The target was an amphi-Trp domain-containing protein from Rhodobacterales.

Target sequence: MDHPDGKFLHESLQDRKSVKALLEALTKAIGKGELTLNDDDNALTLPLDKLLSLMIKADRTDGRCSVDIRLTWTEQASAAAKKTNPSVS

Starting minibinder sequence: SVLLIILGKISAAELDRAERELRRYLRGIDVLSIRSGPAPLVNAVDDEGRPILFPRIRIEVADEATRRRARRAGERFLRRRAQ

Modelled complex:
């Protein structure tokens, strides 16, 4: 059974050390092939495909800086693929 | 509207003290609730297989204007701690 559709938003204030720690945790989850994002009592689970599209956009304007990182993929139907992909679910 | 402040590795006692300090920065701001505790923001484990938890303070406010005021106070709070 596929995971339910949903949306998830996380916005927080952090220092560099805590942002680094959160991104390291995200990196671990991506490497395992399944990302679950949590917000109090809510969760969104995103199973990753083997192939991902990565886009990084950055801006520096009048001393204001931002970096956008976008990771996109399409879930694959899992029944037949699971038997042939021992390293991913 | 919600403002989240994520803190680094700190004990439960340290998180309680941080929340009390943050409440002083939030004086005069109409906050609906403040909750703090560890949160599993991402499904990740450390080298020992334990869930990675992030100490955080969650501040609920009624509208975006109040959220912006609380955010500025949170920024001052975090800058003080980064020293």
């Amino acid at each position: 059974m596929d995971h339910p559709d949903g949306k998830f938003l996380h916005e927080s204030l952090q220092d560099r050390k805590s942002v680094k720690a959160l991104l390291e945790a995200l990196t671990k989850a991506i490497g395992k092939g399944e990302l679950t994002l949590n917000d109090d009592d809510n969760a969104l689970t995103l199973p990753l495909d083997k192939l991902l599209s990565l886009m990084i956009k950055a801006d520096r304007t009048d001393g204001r800086c931002s970096v956008d990182i976008r990771l996109t993929w399409t879930e694959q139907a899992s029944a037949a693929a699971k038997k042939t992909n021992p390293s991913v679910s | 509207s919600v403002l989240l402040i994520i803190l680094g590795k700190i004990s439960a006692a340290e998180l309680d003290r941080a929340e009390r300090e943050l409440r002083r920065y939030l004086r005069g701001i109409d906050v609906l609730s403040i909750r703090s505790g560890p949160a599993p923001l991402v499904n990740a484990v450390d080298d020992e297989g334990r869930p990675i938890l992030f100490p955080r303070i969650r501040i609920e406010v009624a509208d975006e204007a109040t959220r912006r005021r609380a955010r500025r106070a949170g920024e001052r709070f975090l800058r003080r701690r980064a020293q």

However plausible, the structures and binding effects described here were computed, not measured.

The first candidate made the edit Leu4→Ala in the starting binder, which served as the template, and predicted affinity was essentially unchanged. Leu4, in the binder's first strand, lay against target Ser12 and formed a backbone hydrogen bond with target Leu13. Alanine did both, and binder Arg56 gained a salt bridge to target Asp39. The position seemed to contribute mainly through its backbone, with little need for a large side chain. The edit was not retained.

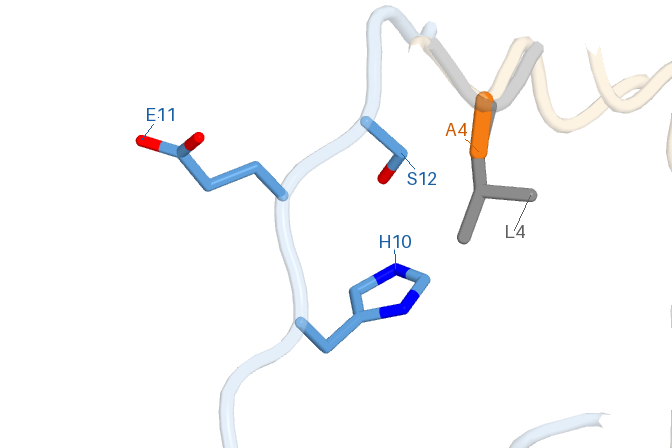
Leu4→Ala beside target His10, Glu11 and Ser12, with the old side chain in gray, the new one in orange and target residues in blue. The close-ups each come from a single predicted structure, whose polar contacts are dashed; some don't hold up in repeat predictions, and the text doesn't count them.

Gly8→Ala, in the loop after that strand, gave a better predicted binder. Glycine had only grazed Ser18 of the target helix, whereas alanine rested against it and hydrogen-bonded to it through the backbone. Binder Ile52 also came into contact with target Lys28. A methyl group adds a little surface and restricts backbone freedom, which may have settled the loop against the helix. This candidate became the template.

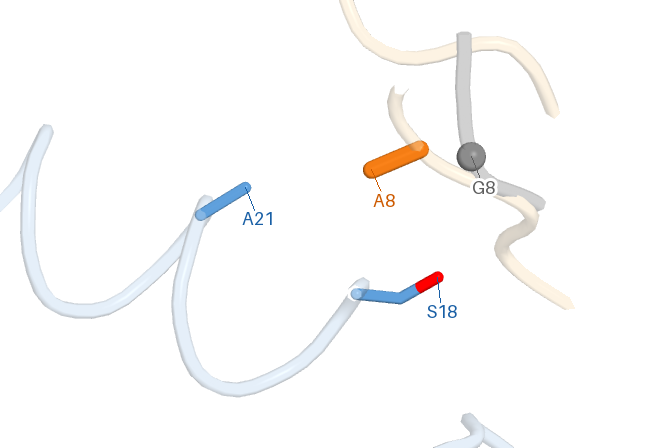
Gly8→Ala with target Ser18 and Ala21.

With Val42→Leu, predicted affinity was much lower. In the template, this loop valine nestled against Ala25 and Leu26 of the target helix; with leucine, the binder could no longer be placed reliably on the target. Both side chains are hydrophobic, so the likely difficulty was shape: leucine reaches farther and branches one carbon later, and the site may have had no room for it. Valine stayed.

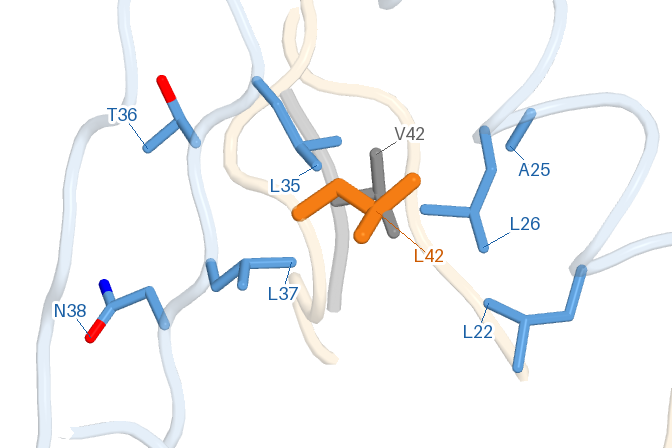
Val42→Leu among target Leu22, Ala25, Leu26, Leu35 and Leu37.

Phe54→Leu + Leu78→Phe made a far poorer predicted binder and was discarded. Phe54, in the binder's third strand, had covered target Ala21, Leu22 and Ala25, while Leu78, in its second helix, had met target Leu13 and Gln14. The candidate yielded no dependable bound arrangement. Lost aromatic surface at one site and crowding at the other were both possible causes, but their effects could not be separated.

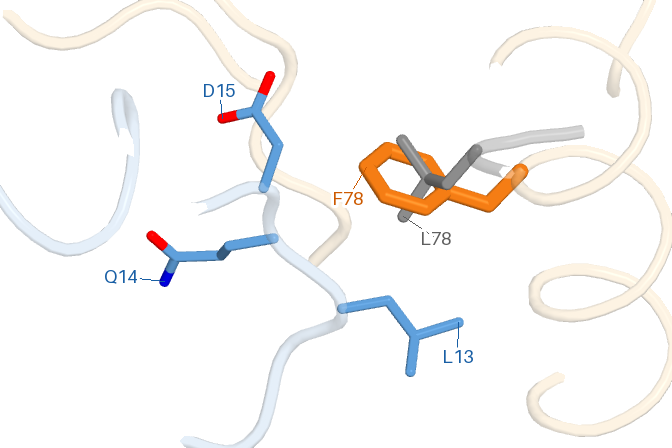
Leu78→Phe near target Leu13, Gln14 and Asp15.

The edit Ile6→Thr, in the first strand, lowered predicted affinity sharply. Threonine preserved the backbone hydrogen bonds to target Leu13 and Ser18 and the contact with Gln14, but lost isoleucine's contact with target Ser12. Elsewhere, the hydrogen bonds from binder Ala8 to target Ser18 and from binder Pro40 to target Asn38 disappeared, as did the packing of binder Arg58 against target Asp40. Since both side chains are β-branched and suit a strand, isoleucine's greater nonpolar bulk was probably what helped seat the binder. The template kept Ile6.

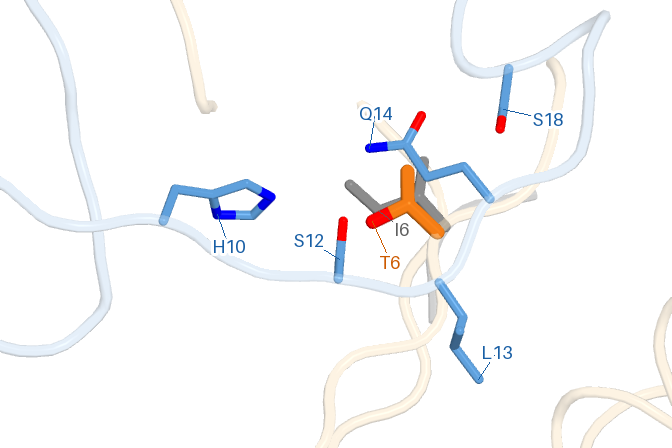
Ile6→Thr with target Ser12, Leu13, Gln14 and Ser18.

The candidate carrying Asn43→Gly + Arg71→Gln was a much poorer predicted binder. In the binder loop, the Asn43 side chain had hydrogen-bonded to the backbone of target Glu34 and Thr36 and lain along Leu35 and Thr36. Glycine retained only the backbone pairing with Thr36. In the binder's second helix, Gln71 still touched target Leu13 but lacked arginine's salt bridge to target Glu11, and binder Ile52 parted from target Lys28. An amide is well suited to the exposed edge of a strand, so its removal was a plausible cause, although either edit could have contributed. Neither was kept.

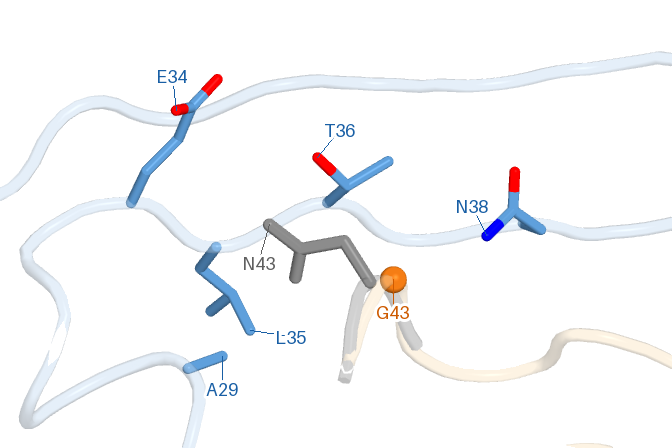
Asn43→Gly alongside target Glu34, Leu35 and Thr36.

Predicted affinity was higher with Lys9→Gly + Leu41→Tyr, both in binder loops. Lys9 had brushed target Lys17 and Ala21, and glycine made no lasting contact. Tyr41 kept leucine's contact with target His10 and its backbone pairing with Asn38, but not its contact with target Leu22. Binder Ile52 also eased away from target Lys28. These contacts did not explain the gain. Removing a positive charge near target Lys17 might have helped, as might placing an aromatic ring beside the histidine. Both edits entered the template.

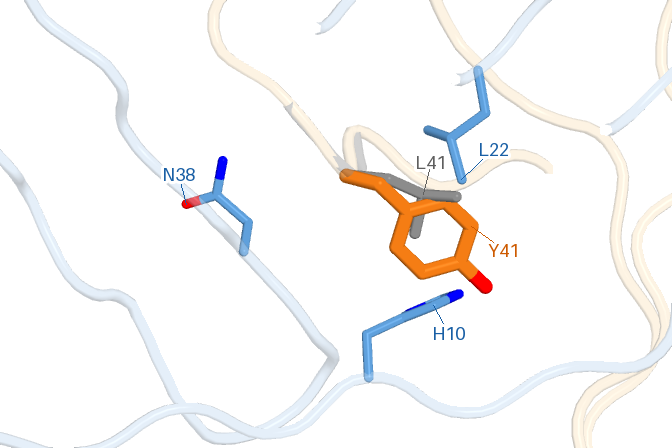
Leu41→Tyr with target His10, Leu22 and Asn38.

Ala8→Glu + Arg67→Lys produced a poorer predicted binder than this new template. Glu8 spread across target Lys17, Ser18 and Ala21, and binder Ile6 gained packing against Ser18, but the backbone hydrogen bond from position 8 to that serine was lost. Lys67, in the second helix, maintained the salt bridge to target Glu11. The contacts thus pointed tentatively to the glutamate, whose wider reach may not have repaid the lost bond and the cost of partly burying a charge. The pair was set aside.

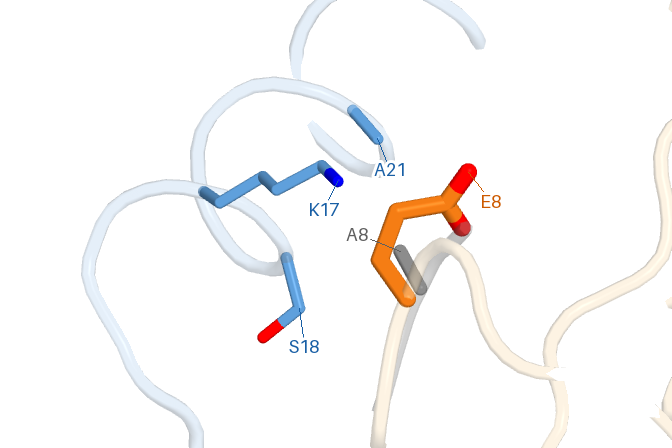
Ala8→Glu beside target Lys17, Ser18 and Ala21.

Val45→Gln + Arg67→Asn left predicted affinity about where it was. Gln45 preserved the loop's backbone hydrogen bond to target Lys28, and the backbone of binder Asn43 gained one to target Lys32. Asn67, shorter and uncharged, gave up the salt bridge to target Glu11. Either that bridge mattered little, as is common for exposed ion pairs, or the changes offset each other. The template was unchanged.

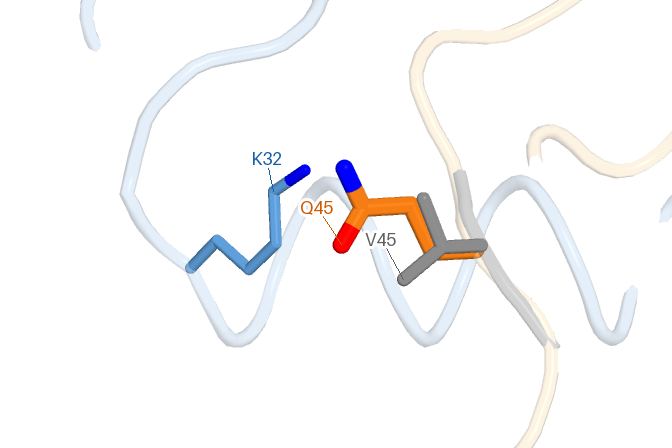
Val45→Gln near target Lys32.

After Leu78→Gly, predicted affinity was far lower, and the edit was dropped. Glycine made none of leucine's contacts with target Leu13 and Gln14, and the backbone hydrogen bond from binder Pro40 to target Asn38 also vanished. This single edit showed that the position mattered in its own right. Glycine probably left a gap in the nonpolar cover over target Leu13, and it may also have loosened the binder's second helix.

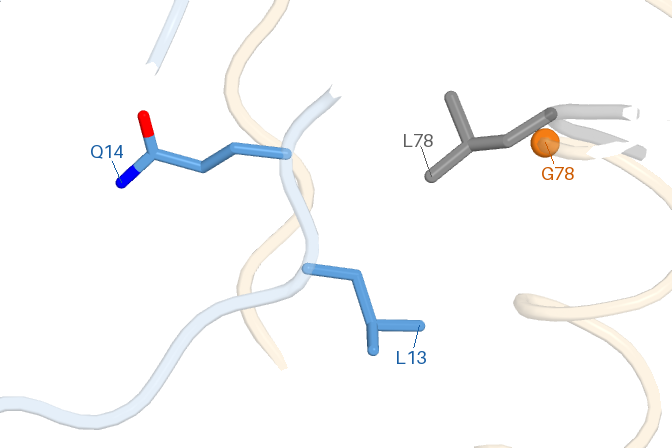
Leu78→Gly opposite target Leu13 and Gln14.

Leu4→Tyr + Asp47→Lys was neither a better nor a poorer predicted binder. Tyr4 kept leucine's interactions, reached target His10 and Asp39, and hydrogen-bonded to target Asp41 and the backbone of Asp39. Binder Tyr41 also met that Asp39. Against this, the slight contact of loop residue 47 with target Lys28 lapsed, along with the bond from binder Pro40 to target Asn38. New polar contacts must replace interactions with water, which may be why the richer network brought no net benefit. Neither edit was carried forward.

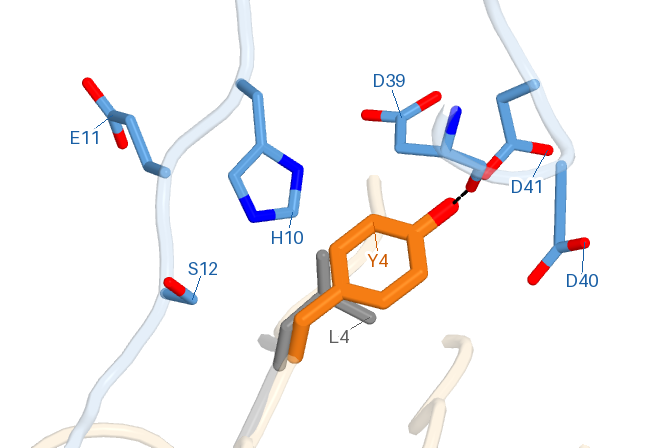
Leu4→Tyr with target His10, Ser12, Asp39 and Asp41.

For Leu7→Gln + Asn43→Tyr, predicted affinity was much lower than the template's, and no convincing complex emerged. Binder loop residue Leu7 had only skimmed target Ser18, whereas Asn43 had been closely engaged with the target strand at Glu34, Leu35 and Thr36. A bulky ring would be unlikely to reproduce the small amide's hydrogen bonds. Both candidates lacking Asn43 had now fared badly, although each carried a second edit that could share the blame. The template stood.

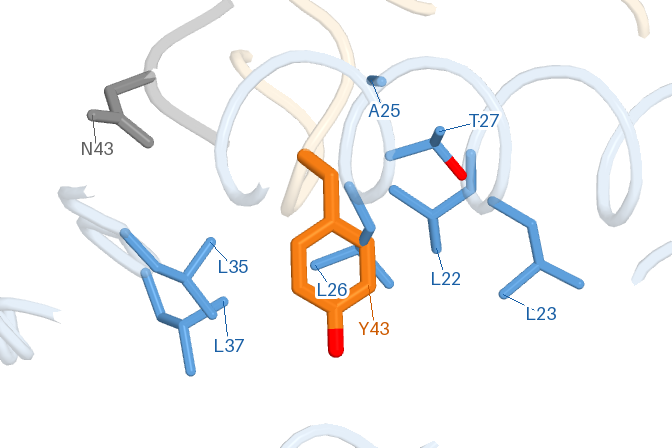
Asn43→Tyr, overlaid on the template's pose, near target Leu22, Ala25, Leu26, Leu35 and Leu37.

Ile5→Val + Arg71→Val made no appreciable difference to predicted affinity. Both original residues had leaned on target Leu13, one from the binder's first strand and the other from its second helix. Val5 held that contact, while Val71 only just reached the leucine. Some trimming around target Leu13 thus appeared tolerable when the replacements were nonpolar. The edits were not adopted.

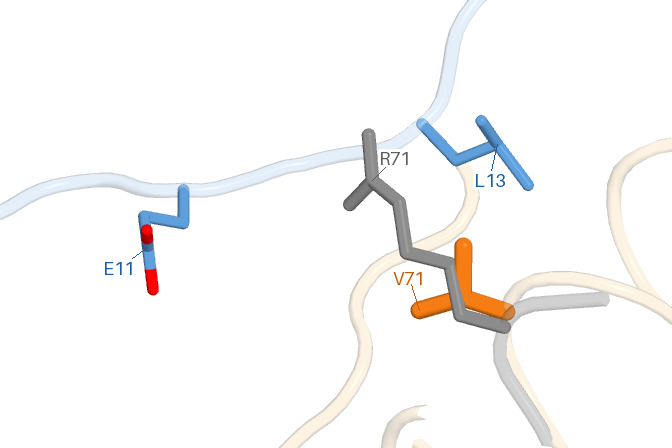
Arg71→Val with target Glu11 and Leu13.

Ala44→Met + Phe54→Tyr resulted in a far poorer predicted binder, with no trustworthy placement on the target. In the template, loop residue Ala44 and strand residue Phe54 converged on target Ala25, and the ring also covered target Ala21 and Leu22. Methionine may have crowded this close approach to the helix, or the tyrosine hydroxyl may have been ill suited to its nonpolar face. Alanine and phenylalanine were retained.

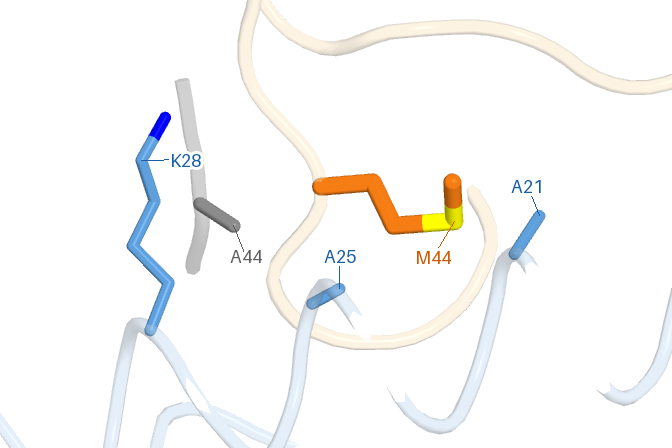
Ala44→Met beside target Ala21, Ala25 and Lys28.

The loop edits Val45→Leu + Ile52→Gly lowered predicted affinity greatly and were rejected. Leu45 lost the backbone hydrogen bond to target Lys28 and made only glancing contact with target Lys32, while Gly52 lacked isoleucine's light touch on Lys28. Binder Val42 gained contact with target Leu22, but binder Arg35, Pro40 and Asn43 lost interactions with target Asp40, Asn38 and Leu35, respectively. Such scattered losses suggested that the whole loop had shifted, perhaps because Ile52 had braced it, though neither edit was tested alone.

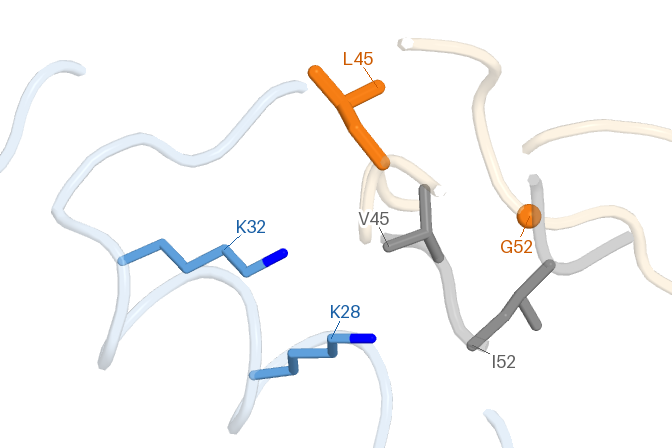
Val45→Leu + Ile52→Gly with target Lys28 and Lys32.

Pro40→Arg + Val45→Glu, in the same loop, gave a better predicted binder. Glu45 kept the backbone hydrogen bond to target Lys28 and added a salt bridge to target Lys32. Binder Tyr41 regained contact with target Leu22, and the backbone of binder Asn43 bonded to target Lys32. Arg40 lost proline's backbone hydrogen bond to target Asn38 and scarcely reached that residue. Charge pairing at position 45 was an attractive explanation, since neither glutamine nor leucine could supply it, but a contribution from Arg40 could not be excluded. Both edits were kept.

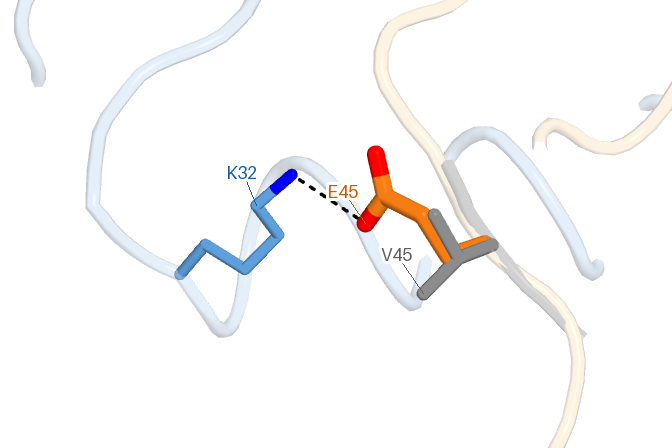
Val45→Glu near target Lys32.

That candidate was the best overall, combining Gly8→Ala + Lys9→Gly + Pro40→Arg + Leu41→Tyr + Val45→Glu. Its predicted affinity was much higher than that of the starting design, and its interface was modelled with confidence.

Final minibinder sequence: SVLLIILAGISAAELDRAERELRRYLRGIDVLSIRSGPARYVNAEDDEGRPILFPRIRIEVADEATRRRARRAGERFLRRRAQ

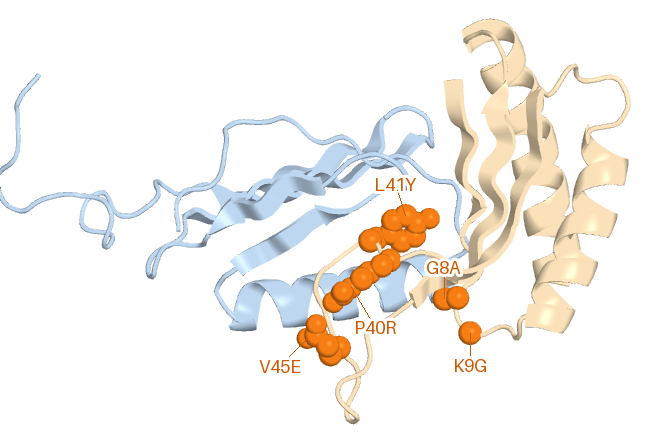
The final complex, with the target in pale blue, the binder in pale orange and side chains that differ from the start as orange spheres.

Taken together, the predictions favored a binder that combined backbone pairing with closely fitted nonpolar side chains in two regions. Around target Ser12 to Gln14, the binder's first strand supplied the hydrogen bonds, while Ile6 and Leu78 supplied hydrophobic bulk that threonine and glycine, respectively, could not replace. Nearby, a small alanine at binder position 8 suited target Ser18. In the other region, the target's helical face from Ala21 to Leu26 was matched by the binder's compact Val42, small Ala44 and aromatic Phe54. Binder Tyr41 and the Asn43 amide engaged the adjoining target strand, and the acidic Glu45 complemented target Lys32. Single edits supported the preferences at binder positions 6, 8, 42 and 78; the others rested on paired edits and contacts.

The predictions argued against lengthening Val42, making position 6 smaller and polar, or stripping the side chain from position 78. Less directly, they discouraged replacing Asn43, Ile52 or Phe54 and enlarging Ala8 or Ala44. Binder positions 4, 5, 67 and 71 appeared more forgiving, and extra contacts alone were no assurance of higher predicted affinity.